The target is a CheY-like chemotaxis protein from Dyella.

Target sequence: MSAESPNADIGDQQPPRPRVLVVEDQDDVRAILCAMLEELGFEVMSAINADVAHALLAAGGRFDLLLTDVNMPGSFDGAQLAFLAREIDPNMMIVVASGRIDEAAGRLPADLSILRKPFGLEELVAVVGNRRHRPDEQASDVVA

Starting nanobody, numbered sequentially along its chain: EVQLVESGGGLVQAGGSLRLSCVASGISLKNRALAWYRQPPGNERDWVATIFRTRTSYADSVKGRFTVSRDNAKNTLYLQMNSLEPEDTATYYCWDYNDDIWGQGTLVTVSS

This is the structural model for those sequences.
Amino acid sequence: MSAESPNADIGDQQPPRPRVLVVEDQDDVRAILCAMLEELGFEVMSAINADVAHALLAAGGRFDLLLTDVNMPGSFDGAQLAFLAREIDPNMMIVVASGRIDEAAGRLPADLSILRKPFGLEELVAVVGNRRHRPDEQASDVVA
Amino acid sequence: EVQLVESGGGLVQAGGSLRLSCVASGISLKNRALAWYRQPPGNERDWVATIFRTRTSYADSVKGRFTVSRDNAKNTLYLQMNSLEPEDTATYYCWDYNDDIWGQGTLVTVSS
């Protein structure tokens, strides 16, 4: 029986779901984004603005994906949140949602993805599933 | 073209129930993110409920009293409203997130 100890929870056979933090000030859009990410298999937590999201990250919350709107009311916006999140966890995937992609791109950290609002599941899958298309272009070694 | 048409509004006594319908034409609702909103007289439009596939979410003010659902065979979105209060008086709209399409609204009046 001890041989099973490293995976003692095998009986509860639920593989770890990737975790996402959704940051969106509009309740309706936030509910939709959460529903879409749950359909993709994420464990979803949400925040109404960048201040709440930053507090979650600073308190040690860990996520595989941050999905944030760029323009939000609060002490700072989604672009500033993206920089702080990159400092806290350099390996977290960051996707920013914007209705104005051209203006958002110049204010963001390198190697993140930008989605134009509104977007559906297909667009979201394309971004989340294509990590090897990151701007650093080092992912080509993986295909060899 | 996509159209959303709400119906089922009317006058109802406080404590009563009412079911709203939103019939879509020009698209299938099956894979769409859909929502109900309401606009009380003289006020801003408020989010009420969202449905995407089988997942639903509700504003705190209606949670436990309202239920959003969809019948894909009828291409229709529903809002079941129970335990109605005078504060629920509003014009109710359905909304398609994917194309940003609104219905024309249906008026619900809850009398004491």
């Amino acid at each position: 029986m001890s041989a099973e100890s490293p995976n003692a929870d095998i009986g509860d056979q639920q593989p770890p779901r990737p975790r996402v933090l959704v940051v969106e000030d509009q309740d309706d859009v936030r509910a939709i984004l959460c529903a879409m990410l749950e359909e993709l298999g994420f464990e979803v937590m949400s925040a109404i603005n960048a201040d709440v999201a930053h507090a979650l990250l600073a308190a040690g919350g860990r996520f595989d994906l941050l999905l944030t709107d760029v323009n939000m009311p609060g002490s700072f916006d989604g672009a500033q949140l993206a920089f702080l999140a990159r400092e806290i966890d350099p390996n977290m995937m960051i996707v920013v949602a914007s209705g104005r992609i051209d203006e958002a791109a110049g204010r963001l950290p390198a190697d993140l993805s930008i989605l134009r609002k509104p977007f559906g599941l297909e667009e979201l899958v394309a971004v989340v599933g294509n990590r090897r298309h990151r701007p650093d272009e080092q992912a080509s070694d993986v295909v060899a | 073209e996509v159209q959303l048409v709400e119906s089922g509004g009317g006058l109802v006594q406080a404590g009563g129930s009412l079911r709203l319908s939103c019939v879509a034409s020009g698209i299938s609702l099956k894979n769409r993110a859909l929502a109900w909103y309401r606009q009380p007289p003289g006020n801003e439009r408020d989010w009420v409920a969202t449905i995407f596939r089988t997942r639903t979410s509700y504003a705190d003010s209606v949670k436990g009293r309202f239920t959003v659902s969809r019948d894909n065979a009828k291409n229709t979105l529903y809002l079941q409203m129970n335990s109605l209060e005078p504060e629920d008086t509003a014009t109710y709209y359905c909304w398609d997130y994917n194309d940003d399409i609104w219905g024309q609204g249906t008026l619900v009046t809850v009398s004491s």

Every structure and every change in binding described here is computed, and none is measured.

## Step 1: position 50

We begin by changing the binder's threonine 50 to arginine, in CDR2. Predicted affinity falls sharply. The threonine rests against the target's Ile32, on a helix, and with arginine the binder has no reliable placement. A long, charged side chain probably fits poorly beside that hydrophobic residue.

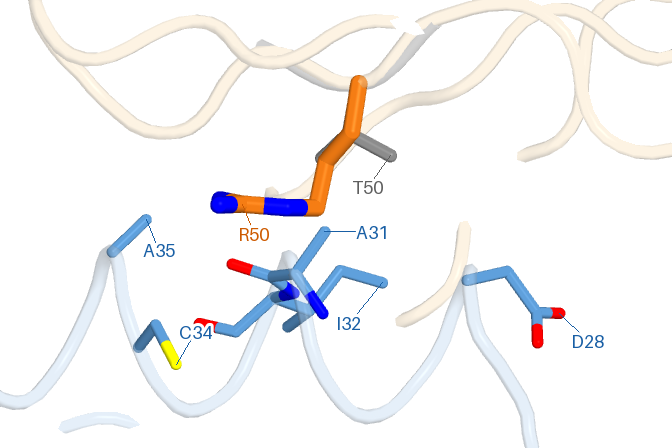
Threonine 50 (gray) to arginine (orange), overlaid on the earlier pose, with target residues including Ala31, Ile32 and Ala35 in blue. The close-ups each come from a single predicted structure, whose polar contacts are dashed; the text follows the consensus of the predictions, so the two can differ.

## Step 2: position 57

Back on the starting design, serine 57 to glycine sends computed binding far down. This CDR2 serine only grazes the target's Ala31, so its contacts don't explain why the pose becomes uncertain. Glycine may make the backbone too flexible.

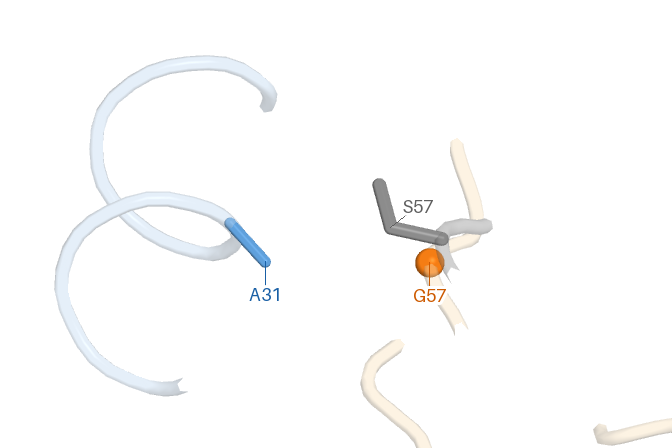
Serine 57 to glycine, beside the target's Ala31.

## Step 3: position 33

In CDR1, alanine 33 to tyrosine is predicted to destabilize the complex severely. The alanine's methyl group sits against the target's Ile32. An aromatic ring likely has no room there, and no convincing pose emerges.

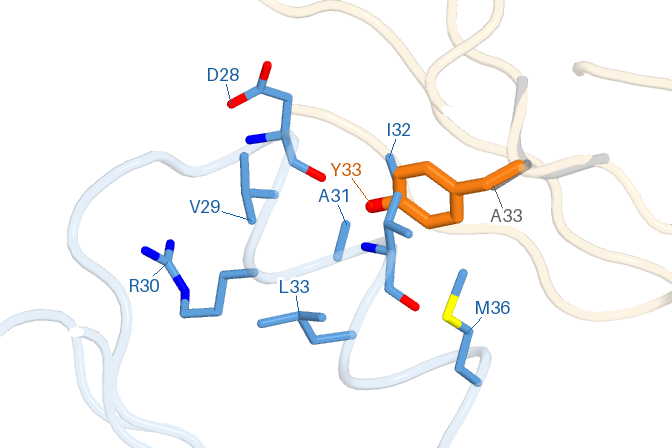
Alanine 33 to tyrosine, overlaid on the earlier pose near the target's Asp28, Ile32 and Met36.

## Step 4: position 97

Now we turn to CDR3 and change tyrosine 97 to tryptophan. Predicted affinity rises, making this the running best. The tyrosine lies against the target's Ile32, Met36, Pro118 and Phe119, and hydrogen-bonds to the Phe119 backbone. Tryptophan keeps that bond, along with Ile32 and Pro118, and trades the other packing for Val29 and Lys117. Its larger ring system may better span the space between the target's helix and loop.

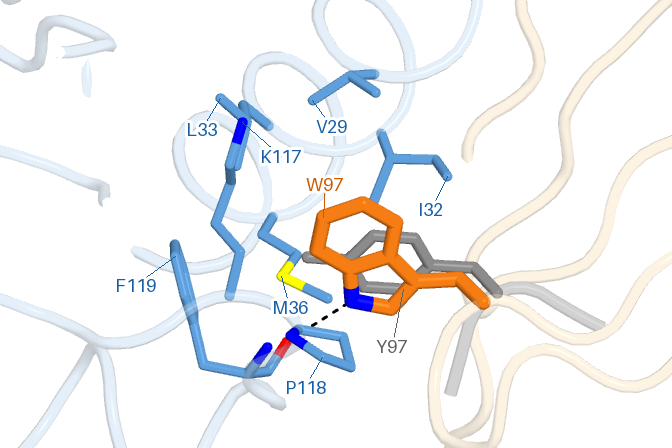
Tyrosine 97 to tryptophan, among the target's Val29, Ile32, Lys117, Pro118 and Phe119.

## Step 5: position 33

With Trp97 carried forward, we try alanine 33 to serine. The variant is expected to be a much weaker binder, and its placement is unreliable. Serine adds only a hydroxyl, but burying that polar group against the target's Ile32 could be costly.

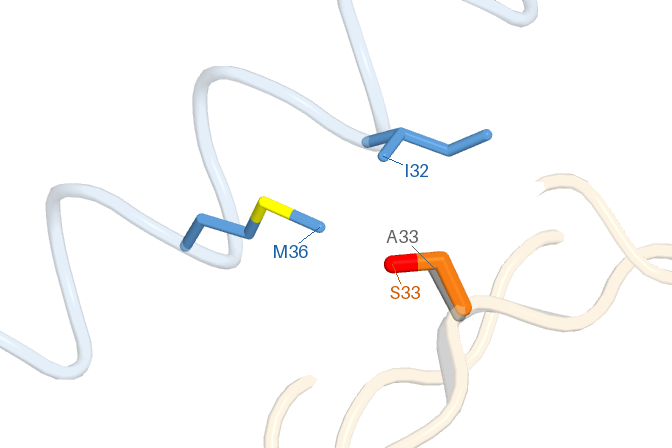
Alanine 33 to serine, overlaid on the earlier pose beside the target's Ile32 and Met36.

## Step 6: positions 33, 50, 55 and 98

Here the mutations come together: alanine 33 to threonine, threonine 50 to valine, arginine 55 to histidine and asparagine 98 to aspartate. Computed binding goes down, and none is kept.

Some packing is gained, as Thr33 adds the target's Met36 and Val50 settles against its Ala31 and Ile32. Asp98, like the asparagine, only skims the target. But His55 gives up the arginine's salt bridges to the target's Glu38 and Glu39 and its hydrogen bond to the Glu38 backbone, while the binder's Trp95 comes away from Ile32. The losses may outweigh the gains, though we can't blame any one mutation.

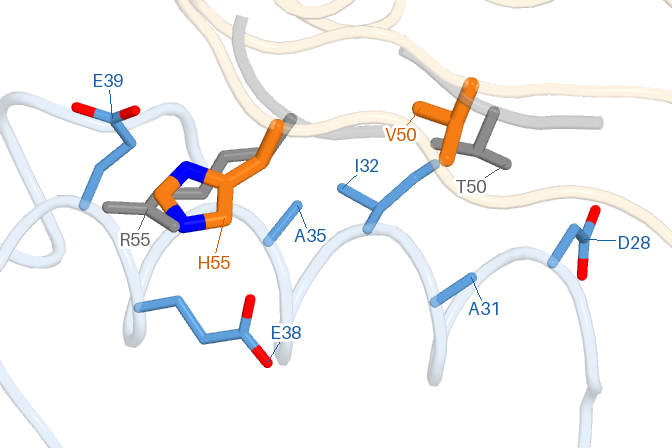
Arginine 55 to histidine and threonine 50 to valine, with the target's Ala31, Ile32, Glu38 and Glu39.

## Step 7: positions 50, 52, 53 and 55

This step stays within CDR2: threonine 50 to glutamine, phenylalanine 52 to leucine, arginine 53 to histidine and arginine 55 to phenylalanine. Predicted affinity falls steeply, leaving no dependable pose. In the running best, both arginines form salt bridges with the target's Glu39, and Arg55 also pairs with Glu38. Removing both positive charges is a plausible cause, although the other mutations may contribute.

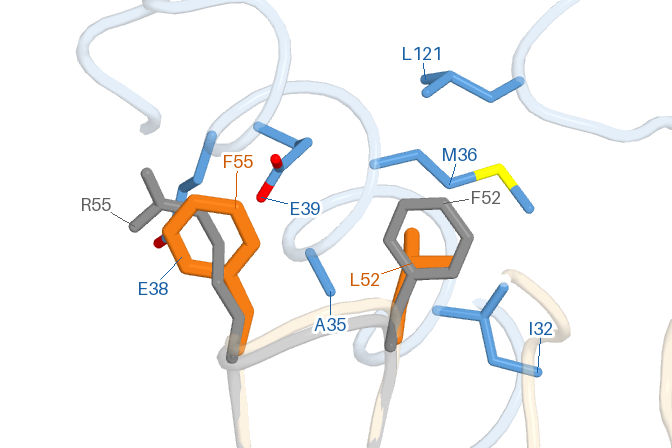
Arginine 55 to phenylalanine and phenylalanine 52 to leucine, overlaid on the earlier pose near the target's Met36, Glu38, Glu39 and Leu121.

## Step 8: position 98

Asparagine 98 to leucine, in CDR3, is predicted to stabilize the complex, and it joins the running best. The asparagine merely brushes the target's Pro118 and Gly120, whereas leucine nestles against Pro118 and Phe119. A nonpolar side chain seems to suit this hydrophobic stretch of loop.

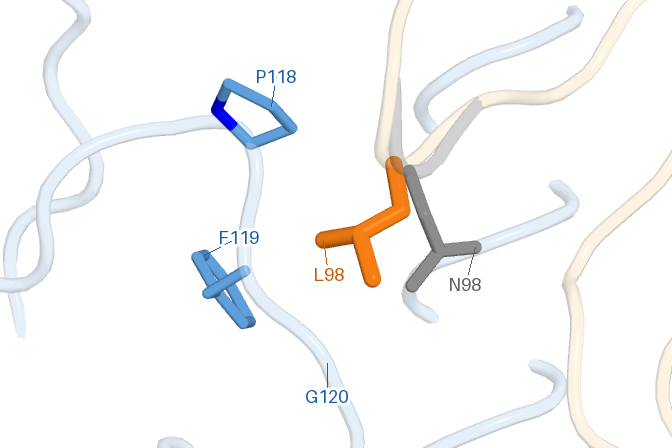
Asparagine 98 to leucine, with the old binder overlaid on the new pose, beside the target's Pro118, Phe119 and Gly120.

## Step 9: position 98

What about leucine 98 to tryptophan? Computed binding goes down a long way. Leucine's fit against the target's Pro118 and Phe119 gives way to an uncertain pose, which suggests that the rigid rings are too bulky here. Leucine stays.

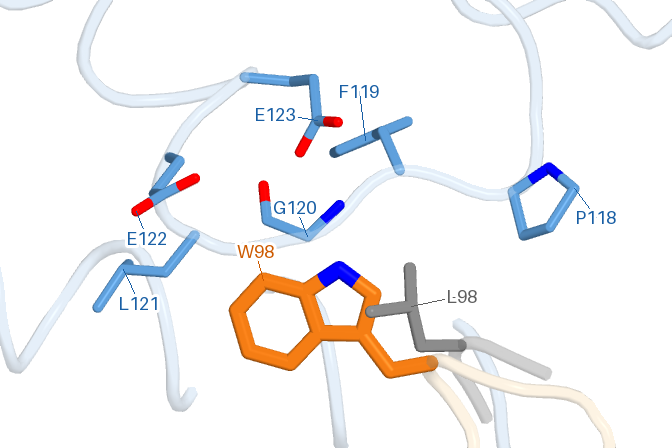
Leucine 98 to tryptophan, alongside target residues Pro118 through Glu123.

## Step 10: position 52

Phenylalanine 52 to leucine, this time alone, leaves predicted affinity about the same and is not carried forward. Leucine keeps the contacts with the target's Ala35, Met36 and Leu121 but loses Glu39, while the binder's Arg53 gains a salt bridge to the target's Glu137. This patch apparently needs no aromatic ring.

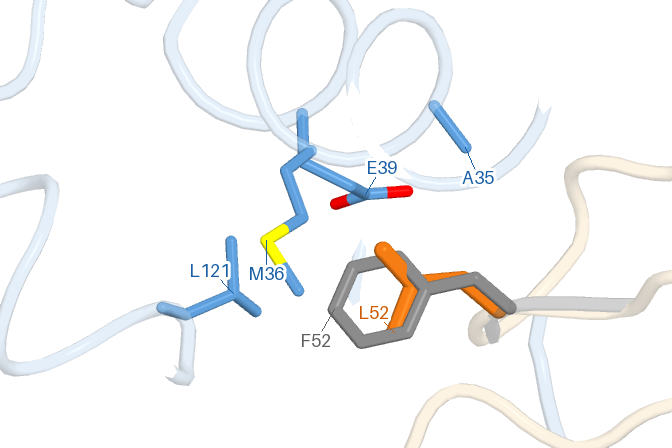
Phenylalanine 52 to leucine, with the target's Ala35, Met36, Glu39 and Leu121.

## Step 11: positions 50, 54, 55 and 97

Next come threonine 50 to arginine, threonine 54 to valine, arginine 55 to tyrosine and tryptophan 97 to tyrosine. Together they are predicted to destabilize the complex greatly. We have no trustworthy pose to inspect, but the set repeats step 1, reverses step 4 and removes a charge paired with the target's Glu38 and Glu39. Any of these could contribute.

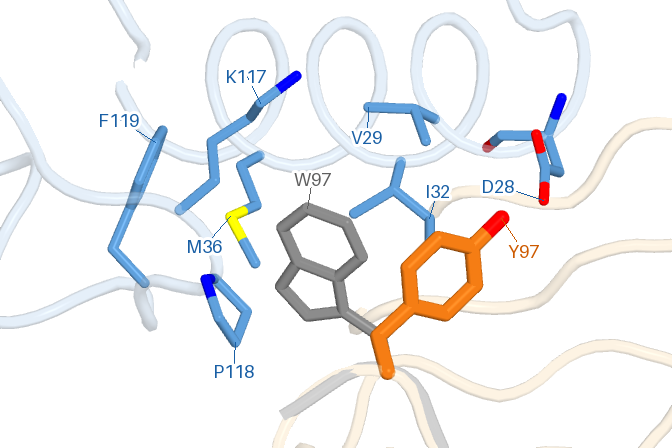
Tryptophan 97 to tyrosine, overlaid on the earlier pose among the target's Val29, Ile32, Pro118 and Phe119.

## Step 12: positions 30, 52, 54 and 55

We now combine lysine 30 to isoleucine, phenylalanine 52 to leucine, threonine 54 to serine and arginine 55 to histidine. The result is expected to be a stronger binder, and all four enter the running best.

Position 30 has no lasting contact before or after, and Ser54 loses the threonine's contact with the target's Ala139. Leu52 packs as in step 10. His55 replaces salt bridges with hydrogen bonds to the target's Glu38 and Glu39, and the backbone bond shifts from Glu38 to Glu39. The arginine also sat near the target's Arg132, so histidine may relieve some repulsion. Still, His55 made no such bonds in step 6, and no single mutation can take the credit.

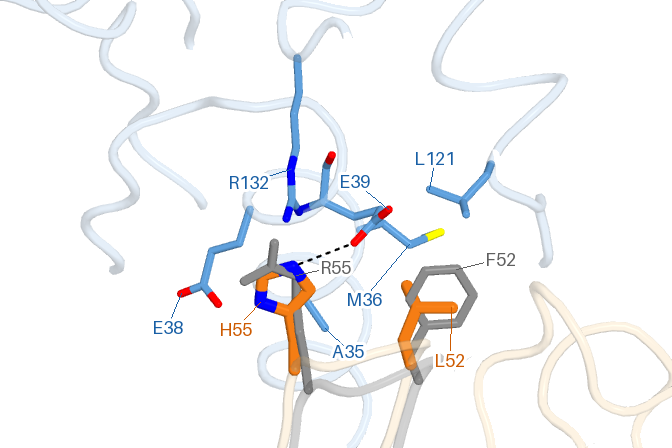
Arginine 55 to histidine and phenylalanine 52 to leucine, with the target's Met36, Glu38, Glu39, Leu121 and Arg132.

## Step 13: position 57

With serine 57 to leucine, predicted affinity falls a great deal, and the pose becomes doubtful. Again, the serine's faint contact with the target's Ala31 explains little. Since glycine also fares badly, serine may help CDR2 hold its shape.

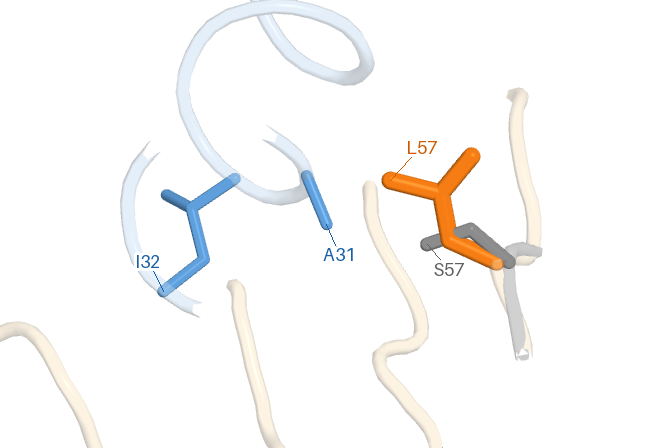
Serine 57 to leucine, overlaid on the earlier pose near the target's Ala31 and Ile32.

## Step 14: position 97

Changing tryptophan 97 to methionine is expected to give a far weaker binder, with no clear placement. Methionine is hydrophobic, but it lacks a broad ring to lay against the target's Ile32 and Pro118, and its side chain cannot donate a hydrogen bond to the Phe119 backbone. Either difference could matter.

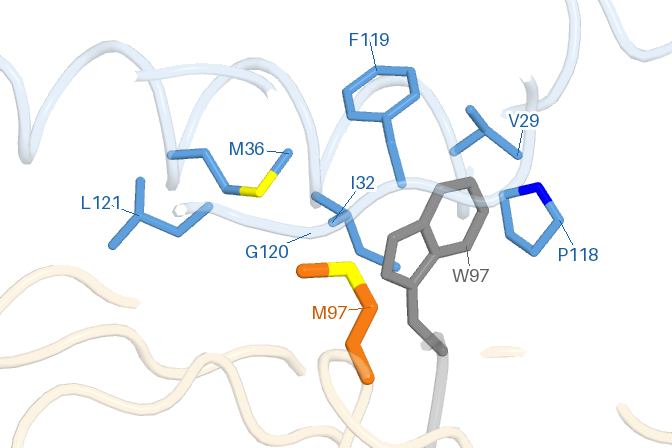
Tryptophan 97 to methionine, among the target's Val29, Ile32, Pro118 and Phe119.

## Step 15: positions 50, 54, 57 and 97

Here we change threonine 50 to isoleucine, serine 54 to aspartate, serine 57 to threonine and tryptophan 97 to phenylalanine. Computed binding goes down heavily, and the binder can't be placed with confidence. Phenylalanine's ring offers no donor for the target's Phe119 backbone, but positions 50 and 57 are also sensitive, so the cause stays open.

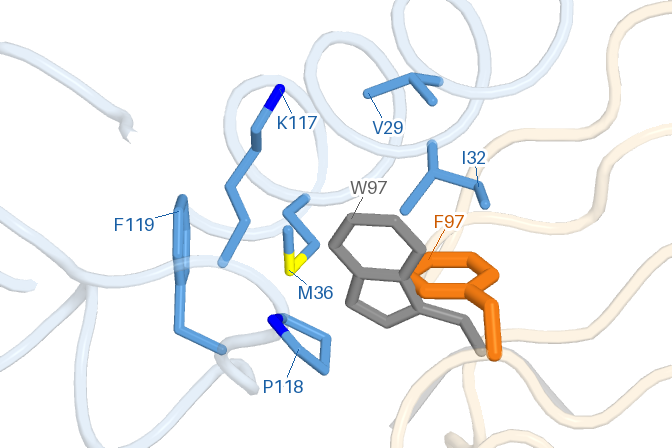
Tryptophan 97 to phenylalanine, overlaid on the earlier pose near the target's Val29, Ile32, Pro118 and Phe119.

## What this target wants

The overall best is the design from step 12, with Ile30, Leu52, Ser54, His55, Trp97 and Leu98. Its predicted affinity is far above the starting design's, and its interface is modelled with moderate confidence.

Final sequence: EVQLVESGGGLVQAGGSLRLSCVASGISLINRALAWYRQPPGNERDWVATILRSHTSYADSVKGRFTVSRDNAKNTLYLQMNSLEPEDTATYYCWDWLDDIWGQGTLVTVSS

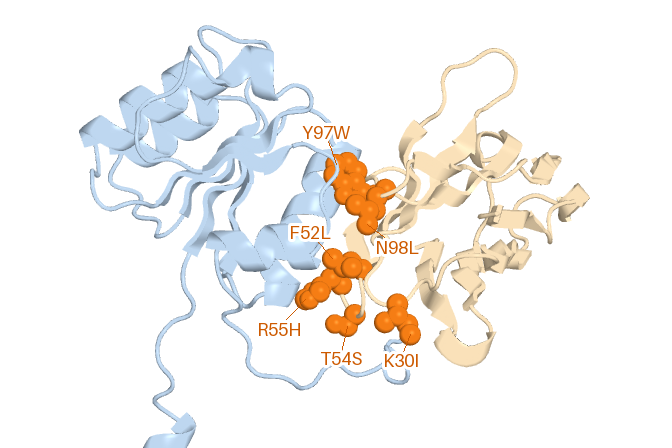
The whole final complex, with the target pale blue, the binder pale orange and the side chains that differ from the start as orange spheres.

The predictions favor a binder that surrounds the target's Ile32 with Ala33, Thr50, Trp95 and Trp97. At 97 they prefer a large aromatic that can donate a hydrogen bond, and at 98 a medium-sized nonpolar side chain against the target's Phe119. Either leucine or phenylalanine serves at 52, facing the target's Met36 and Leu121.

For the target's Glu38 and Glu39, they favor positive or hydrogen-bonding partners, here Arg53 and His55. The binder's framework residues Tyr37 and Trp47 also meet the target around Asp28, though neither is varied.

They argue against bulk or a serine at 33, arginine at 50, tryptophan at 98, and replacing Trp97. They also favor leaving Ser57 alone, however little it touches the target.